The binder covered a mostly helical surface of a DUF1292 domain-containing protein from Eubacteriales, where lysines and glutamates lay among nonpolar side chains, together with neighbouring strands and loops. It was an antibody Fv, numbered here sequentially along each chain.

Target: MDGGIVMEHNPLMSFNDGLEITYSDLKHNNGEDYIILYFEKPNGKESGFNSAKLKYPGNTFSEVNGFNESEMEELMKHAAKTAPLALEFSKEDSVAEV

Starting binder: VH: DVQLQESGPGLVKPSQSLSLTCSVTGYSITNYSFWNWIRQFPGNKLEWMGYISYDGMKYYNPSLKNRVSITRDTSKNQFFLKLNSVTAEDTARYYCTRDEDGVDYWGQGTLVTVSA VL: DIVMTQSQKFMSTSVGDRVSITCKASQNINNFLAWYQQKPGQSPKLLIYSASTRHTGVPDRFTGSGSGTDFTLTINNMKSEDLADYFCQQEYNYPATFGAGTKLELK

Predicted complex (target, then binder):
């Protein structure tokens, strides 16, 4: 397996305001399973997007571009409900490949 | 004017399944929201049982894993709870709810008693 | 699971008092804390979400404060209609969990 393979953004949620949430394939670090949630939303400028990543478990945001604090709270509200489910999906997906 | 109303049998025998219906009016269950079942035991303790989302994703409390199932019928604007293998410890008032910013709408709740 | 602790099971109070109800989370939940009011024979009613934001129609005498692990619901100028059970709830990491409740009683 090539460790440089780009992880696909698996569909999770789409919103009427243009926010898209996707999740990574299952990842492993020091015996812990985790995923990354990806957030993307058009920012109203031509070809521009706001973006962020969230590591779950742990609920740690990174690579935040364009979202303000209030918007980040809204992203976390979505993540709190759906990240555990996305983790379950990623585990089922990894088993199904066998 | 969003309203949720629980319905189903109030008495269930041990080892059987509990089945409840939530009828929603004034709001489509396919609009953005999360649709929960929450129960309240004698002594007032509240337990979140699981949700079905507006697009049909389901997540269940791990404490109820393998016993709980939540489904929906979007054409009737209803969602359902099934809890298998009930015991007297499942005696509670069962609420269906909507969650957006917190649990902002609750049904009236229906008492389900599990007794021989 | 995140355990929500309301150490005050019962609180005696009088009309006009300031009342503070506490809730402690077993781990950091940021501001993902809601408060509910439940009167006898009724369903719970959302009062506060995001630790300090009042739900629509909630009187301004109800205020929520705190973040992280320690949270407080304060009722200023307590009224007789405020006698109820009060529950906190976290939504930071599902399964969502509730405190055991605090019952306000008339002194």
């Amino acid at each position: 397996m090539d460790g440089g393979i780009v992880m696909e953004h698996n569909p999770l949620m789409s919103f009427n305001d243009g926010l898209e949430i996707t999740y990574s394939d299952l990842k492993h670090n020091n015996g812990e399973d985790y995923i990354i949630l990806y957030f993307e939303k058009p920012n109203g400028k031509e070809s521009g997007f706001n973006s962020a990543k969230l590591k779950y478990p742990g609920n740690t945001f990174s690579e935040v571009n364009g979202f303000n604090e209030s918007e980040m709270e809204e992203l976390m509200k979505h993540a709190a409900k759906t990240a555990p489910l996305a983790l379950e999906f990623s585990k089922e997906d990894s088993v199904a490949e066998v | 004017d969003v309203q949720l109303q629980e319905s189903g049998p109030g008495l269930v025998k041990p080892s059987q399944s509990l089945s409840l219906t939530c009828s929603v009016t004034g709001y489509s269950i396919t609009n953005y929201s999360f649709w929960n079942w929450i129960r309240q035991f004698p002594g007032n303790k509240l337990e979140w049982m699981g949700y079905i989302s507006y697009d049909g994703m389901k997540y269940y409390n791990p404490s109820l894993k393998n016993r709980v199932s939540i489904t929906r019928d979007t054409s009737k604007n209803q969602f359902f709870l099934k809890l298998n293998s009930v015991t007297a410890e499942d005696t509670a008032r069962y609420y269906c709810t909507r969650d957006e910013d917190g649990v902002d709408y609750w049904g009236q709740g229906t008492l389900v008693t599990v007794s021989a | 699971d995140i355990v929500m602790t309301q150490s005050q099971k019962f609180m005696s109070t009088s009309v006009g008092d300031r009342v503070s109800i506490t809730c402690k989370a077993s781990q950091n939940i940021n501001n993902f804390l809601a408060w509910y009011q439940q009167k006898p024979g009724q369903s719970p009613k959302l009062l506060i979400y995001s630790a300090s934001t009042r739900h629509t129609g909630v009187p301004d005498r109800f205020t929520g404060s705190g973040s992280g692990t320690d949270f407080t619901l304060t009722i200023n100028n307590m009224k007789s209609e405020d006698l109820a059970d009060y529950f906190c709830q976290q939504e930071y990491n599902y399964p969502a969990t509730f405190g055991a409740g605090t019952k306000l009683e008339l002194k």

All structures and binding outcomes were computed, not measured. Each step altered the template, the best design up to that point. Residues labelled heavy-chain or light-chain, and all replacements, belong to the binder; other residues belong to the target.

## Step 1: Heavy-chain Y32E

The variant with heavy-chain Y32E, in CDR-H1, was predicted to bind more tightly than the starting binder and became the template. The tyrosine had rested against F15 and H78, hydrogen-bonding to the latter. Glutamate gave up H78 but kept F15 and reached loop residue N16, bonding to its backbone. A carboxylate is a good acceptor for a backbone amide, which may explain the gain.

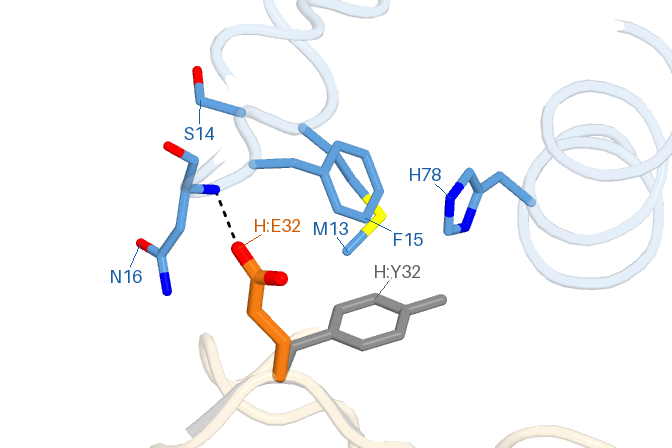
Heavy-chain Y32E near F15, N16 and H78, with the old side chain gray, the new one orange and target residues blue. Dashes in these pictures mark polar contacts in a single prediction; the text goes by what most predictions agree on, which may be fewer bonds.

## Step 2: Light-chain F32K

Computationally, light-chain F32K, in CDR-L1, bound far less favorably than the template and was dropped. Phenylalanine had lain against M76 and K77 on the helix, whereas the variant could not be placed reliably. Lysine presumably suited neither the nonpolar methionine nor the positive charge beside it.

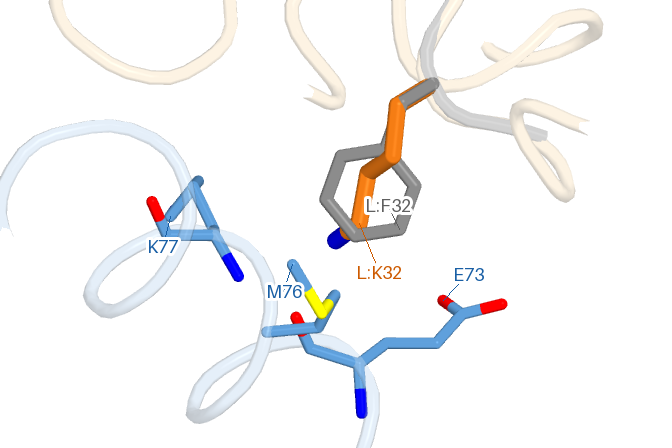
Light-chain F32K near E73, M76 and K77, with the variant laid onto the earlier pose.

## Step 3: Light-chain N93D

Carrying light-chain N93D, in CDR-L3, the Fv was expected to be a stronger binder, and it became the template. Aspartate preserved the asparagine's hydrogen bond to Y56 and also settled against that residue. A charged acceptor may hold a tyrosine hydroxyl more firmly. The gain came although heavy-chain M57 lost touch with L12 and M13, and light-chain N31 lost its bond to E73.

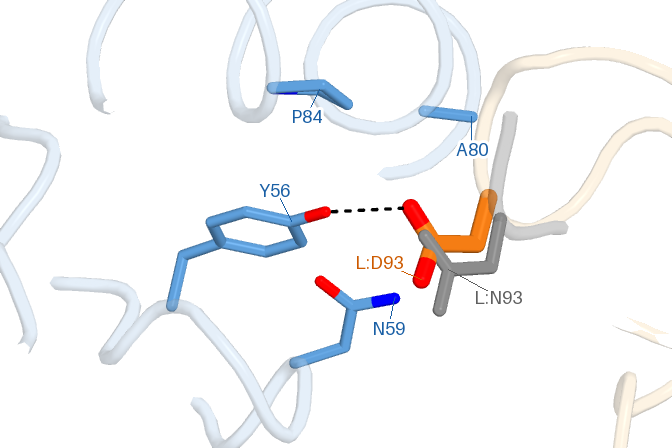
Light-chain N93D near Y56, N59, A80 and P84.

## Step 4: Heavy-chain Y59W

With heavy-chain Y59W, in CDR-H2, the predicted strength of binding shrank, so tyrosine stayed. Both rings lay against P84, L85 and E88, and tryptophan even added a hydrogen bond to E88. These contacts did not explain the decline, though the larger ring may have fitted the helix less well.

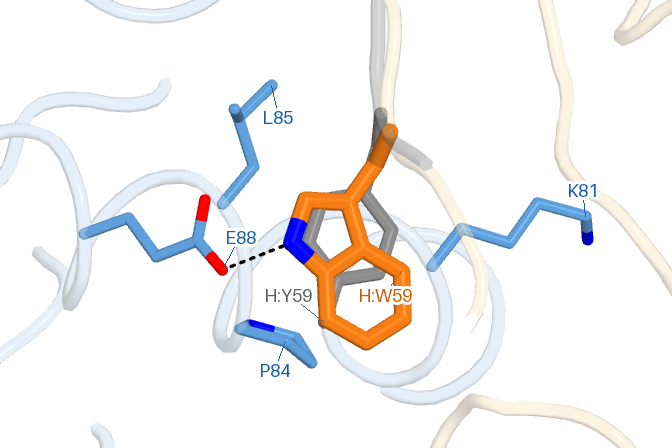
Heavy-chain Y59W near P84, L85 and E88.

## Step 5: Heavy-chain F34E and D101W

Heavy-chain F34E in CDR-H1 and D101W in CDR-H3 yielded a far looser predicted binder and were discarded. The phenylalanine had touched M13 and K81, and the aspartate had formed a salt bridge with K77. No dependable arrangement emerged for the variant. Adding charge at a nonpolar contact or removing the ion pair could each have been responsible.

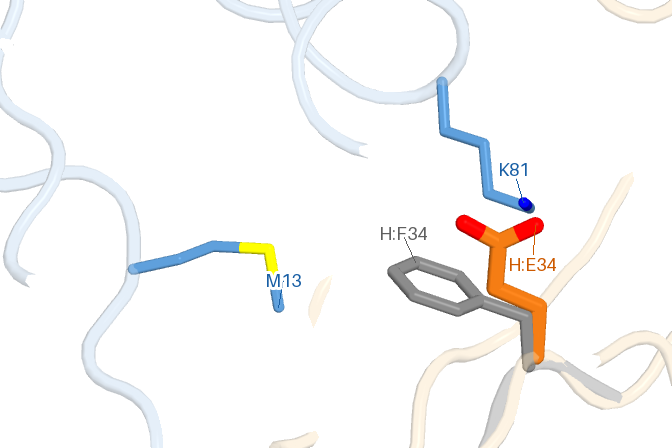
Heavy-chain F34E near M13 and K81, with the variant laid onto the earlier pose.

## Step 6: Heavy-chain Y54F and light-chain N30Q

Modeling suggested that, upon heavy-chain Y54F and light-chain N30Q, the binder gained affinity, and both entered the template. In CDR-H2, phenylalanine kept the tyrosine's contacts with M13 and F15 while giving up a hydrogen bond to the S14 backbone. Heavy-chain M57 also regained M13. Light-chain position 30 made no lasting contact in either form. A less polar ring plausibly suited this hydrophobic patch, but neither replacement was tested alone.

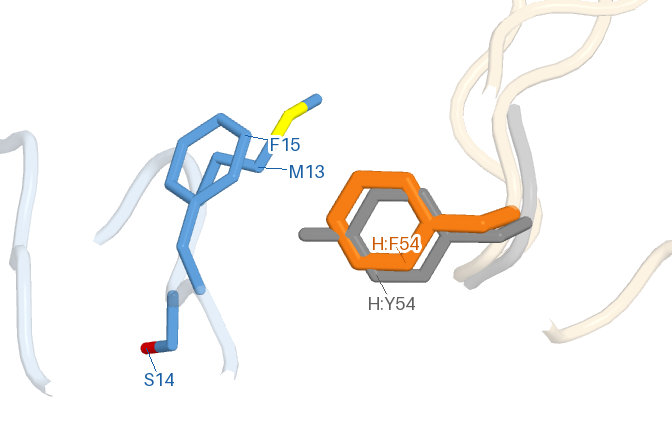
Heavy-chain Y54F near M13, S14 and F15.

## Step 7: Heavy-chain D55I and light-chain I29V

The variant with heavy-chain D55I and light-chain I29V was predicted to bind more loosely and was set aside. Isoleucine touched M13 from CDR-H2 as aspartate had, and heavy-chain M57 reached L12. Light-chain position 29 had no stable contact before or after. Nothing in these contacts accounted for the loss.

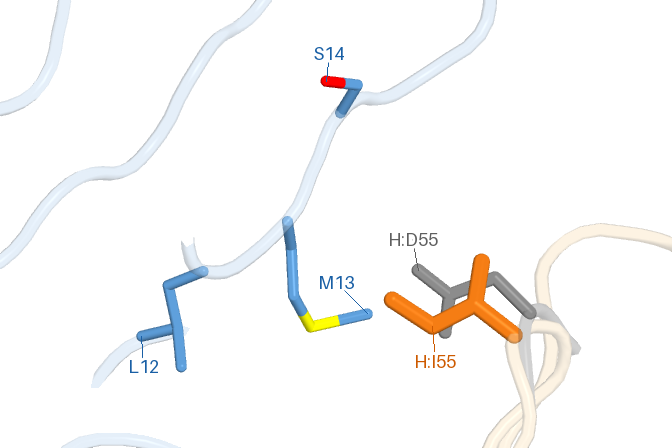
Heavy-chain D55I near L12, M13 and S14.

## Step 8: Heavy-chain Y59R

Computationally, heavy-chain Y59R bound far less favorably and was rejected. Tyrosine had spanned P84, L85 and E88, but with arginine the complex could not be modelled with confidence. Although arginine could in principle pair with E88, this result and the tryptophan one suggested that the site favored a ring of tyrosine's size.

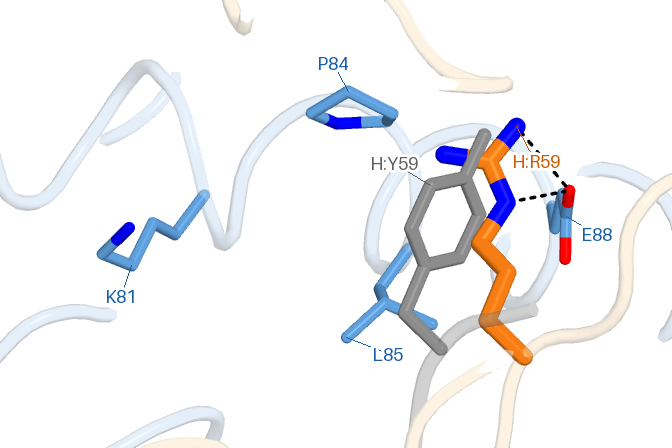
Heavy-chain Y59R near P84, L85 and E88.

## Step 9: Light-chain Y94F

Carrying light-chain Y94F, in CDR-L3, the Fv was expected to bind no differently, and the template stood. Phenylalanine preserved the contacts with A80 and K81 and the backbone-to-backbone hydrogen bond with A80, while the heavy-chain E100 backbone gained a bond to K81. The hydroxyl appeared dispensable.

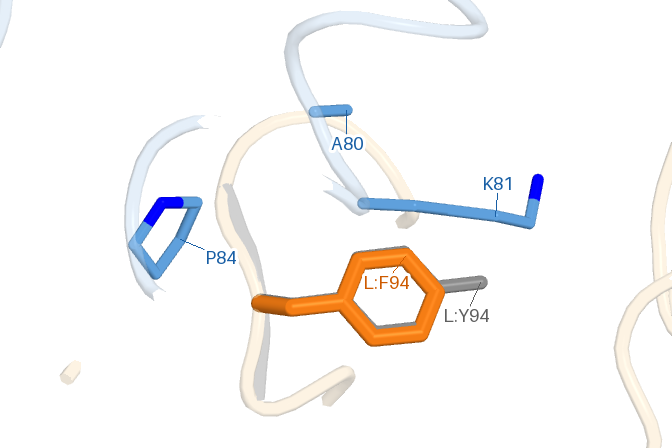
Light-chain Y94F near A80, K81 and P84.

## Step 10: Light-chain F32L

With light-chain F32L, the predicted strength of binding persisted, and phenylalanine was retained. In this template the ring touched only M76. Leucine touched both M76 and K77, and light-chain S50 gained a hydrogen bond to K77. Set beside the lysine result, this implied a need for nonpolar bulk, which did not have to be aromatic.

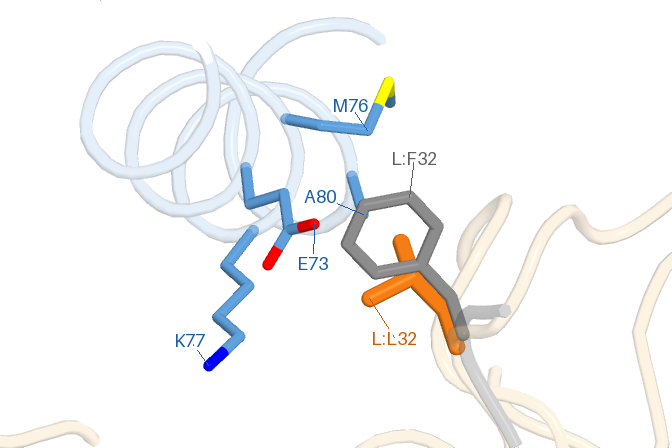
Light-chain F32L near M76, K77 and A80.

## Step 11: Light-chain D93G

Light-chain D93G yielded a looser predicted binder, so aspartate stayed. Glycine lost both the hydrogen bond and the close contact with Y56. The flanking backbone bonds, from light-chain Y92 to N59 and light-chain Y94 to A80, also disappeared. Glycine's flexibility may therefore have unsettled this stretch of CDR-L3.

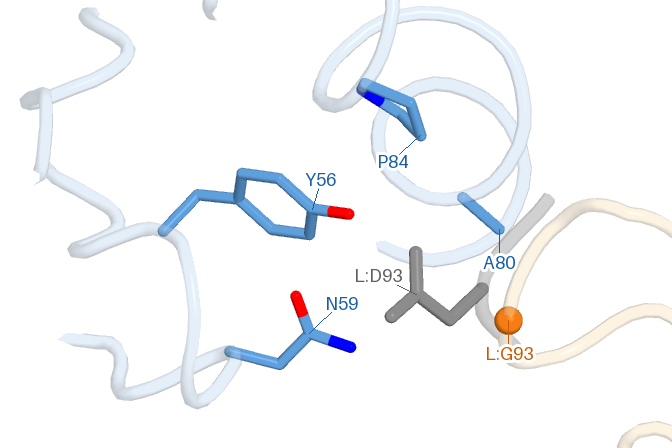
Light-chain D93G near Y56, N59 and A80.

## Step 12: Heavy-chain D55I and M57L

Modeling suggested that, upon heavy-chain D55I and M57L, the binder retained its affinity, and neither was adopted. Isoleucine again touched M13. Leucine kept the methionine's contacts with M13, L85 and F89 and added L12, while heavy-chain E32 gained a hydrogen bond to N16. Leucine seemed compatible with this nonpolar cluster, although the pairing could have hidden opposing effects.

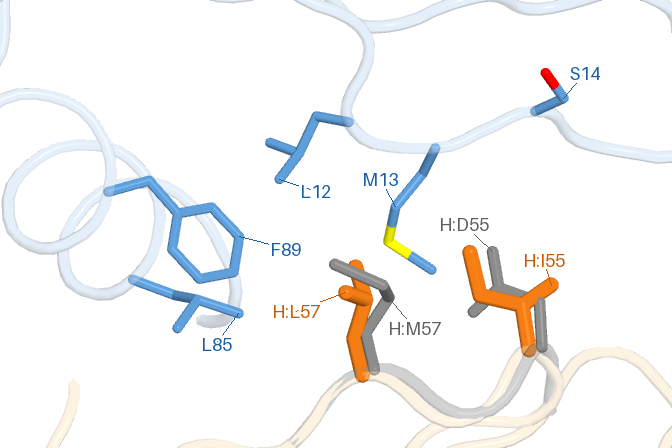
Heavy-chain M57L and D55I near L12, M13, L85 and F89.

## Step 13: Heavy-chain E32D

Heavy-chain E32D was predicted to be on par with the template, which kept its glutamate. Aspartate still met F15 and N16 and bonded to the N16 backbone. It added a further hydrogen bond to N16 but lay near the negative charge of D17, and the two effects may have cancelled.

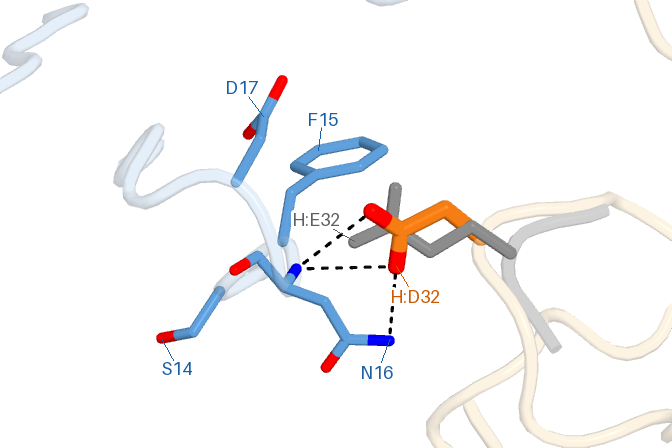
Heavy-chain E32D near F15, N16 and D17.

## Step 14: Heavy-chain Y51L and light-chain Y92W

Computationally, heavy-chain Y51L with light-chain Y92W bound far less favorably, and both were dropped. In CDR-H2, leucine lost the tyrosine's contact with K81 and its hydrogen bond to that residue's backbone. In CDR-L3, tryptophan still touched N59 but lost M76 and the backbone bond to N59.

The surroundings shifted too. Heavy-chain D99 no longer rested against K81, and light-chain Y94 traded its backbone bond with A80 for a bond to the K81 backbone. New contacts with L12 and A80 evidently did not compensate, and the loss could not be assigned to either replacement.

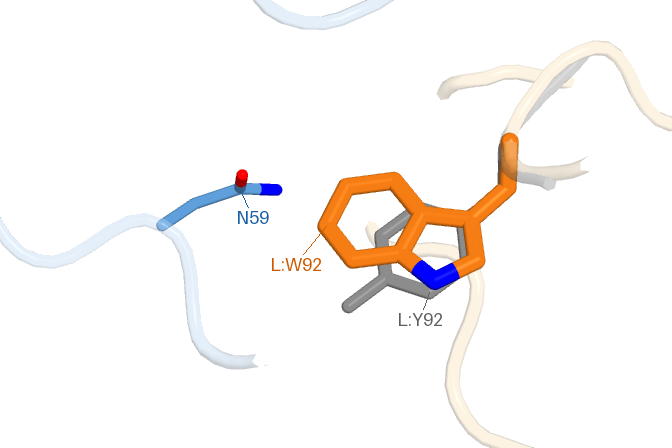
Light-chain Y92W near N59, with the old binder laid onto the new pose.

## Step 15: Heavy-chain S53T and M57L

Carrying heavy-chain S53T and M57L, the Fv was expected to bind no differently, leaving the template unchanged. In CDR-H2, serine had only grazed M13, whereas threonine, with its extra methyl group, made fuller contact. Leucine again added L12 to M13, L85 and F89, and heavy-chain E32 gained a bond to N16. The added contacts brought no predicted benefit.

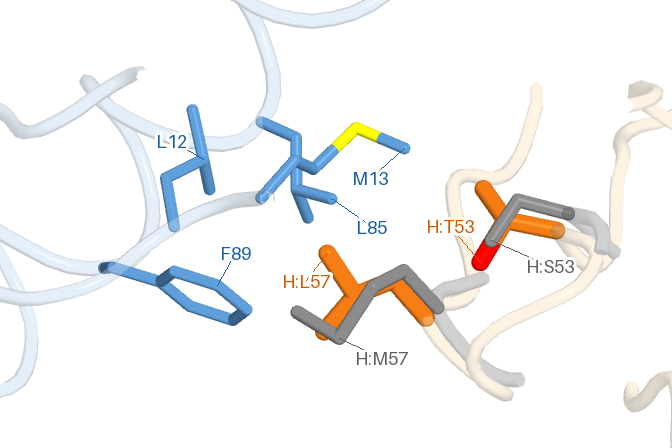
Heavy-chain M57L and S53T near L12, M13, L85 and F89.

## Step 16: Heavy-chain S53R and light-chain Y94F

With heavy-chain S53R and light-chain Y94F, the predicted strength of binding shrank, and the pair was not kept. Arginine lay against M13 and bonded to the L12 backbone. Heavy-chain M57 lost M13, while heavy-chain E32 gained a bond to N16. Phenylalanine preserved the contacts with A80 and K81 and had been neutral alone, so arginine was the likelier cause, perhaps by crowding the nonpolar patch with a long, charged side chain.

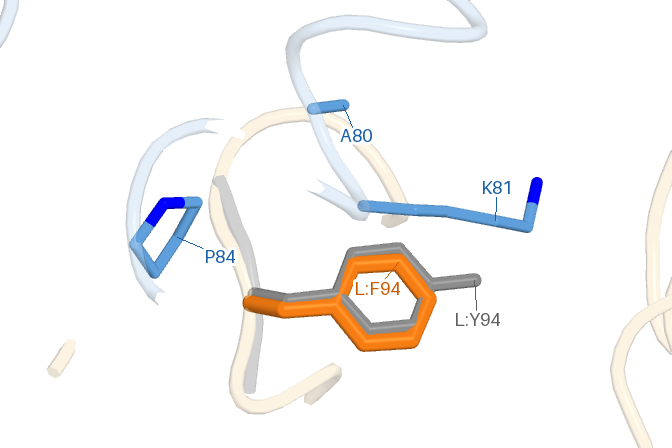
Light-chain Y94F near A80, K81 and P84.

## What the target favored

The best design was the template from step 6, carrying heavy-chain Y32E and Y54F and light-chain N30Q and N93D. Its interface was modelled with confidence, and it was predicted to bind far better than the starting Fv.

Final binder: VH: DVQLQESGPGLVKPSQSLSLTCSVTGYSITNESFWNWIRQFPGNKLEWMGYISFDGMKYYNPSLKNRVSITRDTSKNQFFLKLNSVTAEDTARYYCTRDEDGVDYWGQGTLVTVSA VL: DIVMTQSQKFMSTSVGDRVSITCKASQNIQNFLAWYQQKPGQSPKLLIYSASTRHTGVPDRFTGSGSGTDFTLTINNMKSEDLADYFCQQEYDYPATFGAGTKLELK

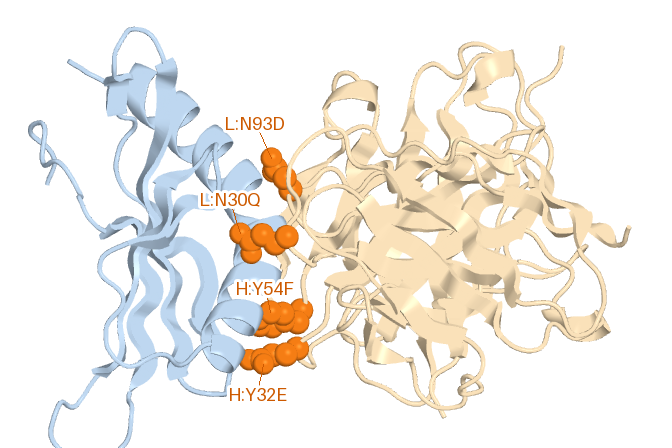
The final complex, with the target pale blue, the binder pale orange and side chains that differ from the start as orange spheres.

The predictions favored carboxylates at heavy-chain 32, where either length served beside N16, and at light-chain 93, facing Y56. The nonpolar surfaces suited phenylalanine at heavy-chain 54, methionine or probably leucine at heavy-chain 57, tyrosine at heavy-chain 59, phenylalanine or leucine at light-chain 32, and phenylalanine or tyrosine at light-chain 94.

Heavy-chain D99 and D101 paired with K81 and K77, heavy-chain F34 and Y51 flanked K81, and light-chain Y92 held N59 and M76. These looked worth preserving, although D99 was never varied and the others were replaced only in pairs.

The predictions disfavored positive charge at light-chain 32, heavy-chain 59 and probably heavy-chain 53, tryptophan at heavy-chain 59, and glycine at light-chain 93. An extra hydrogen bond or nonpolar contact was no assurance of tighter predicted binding.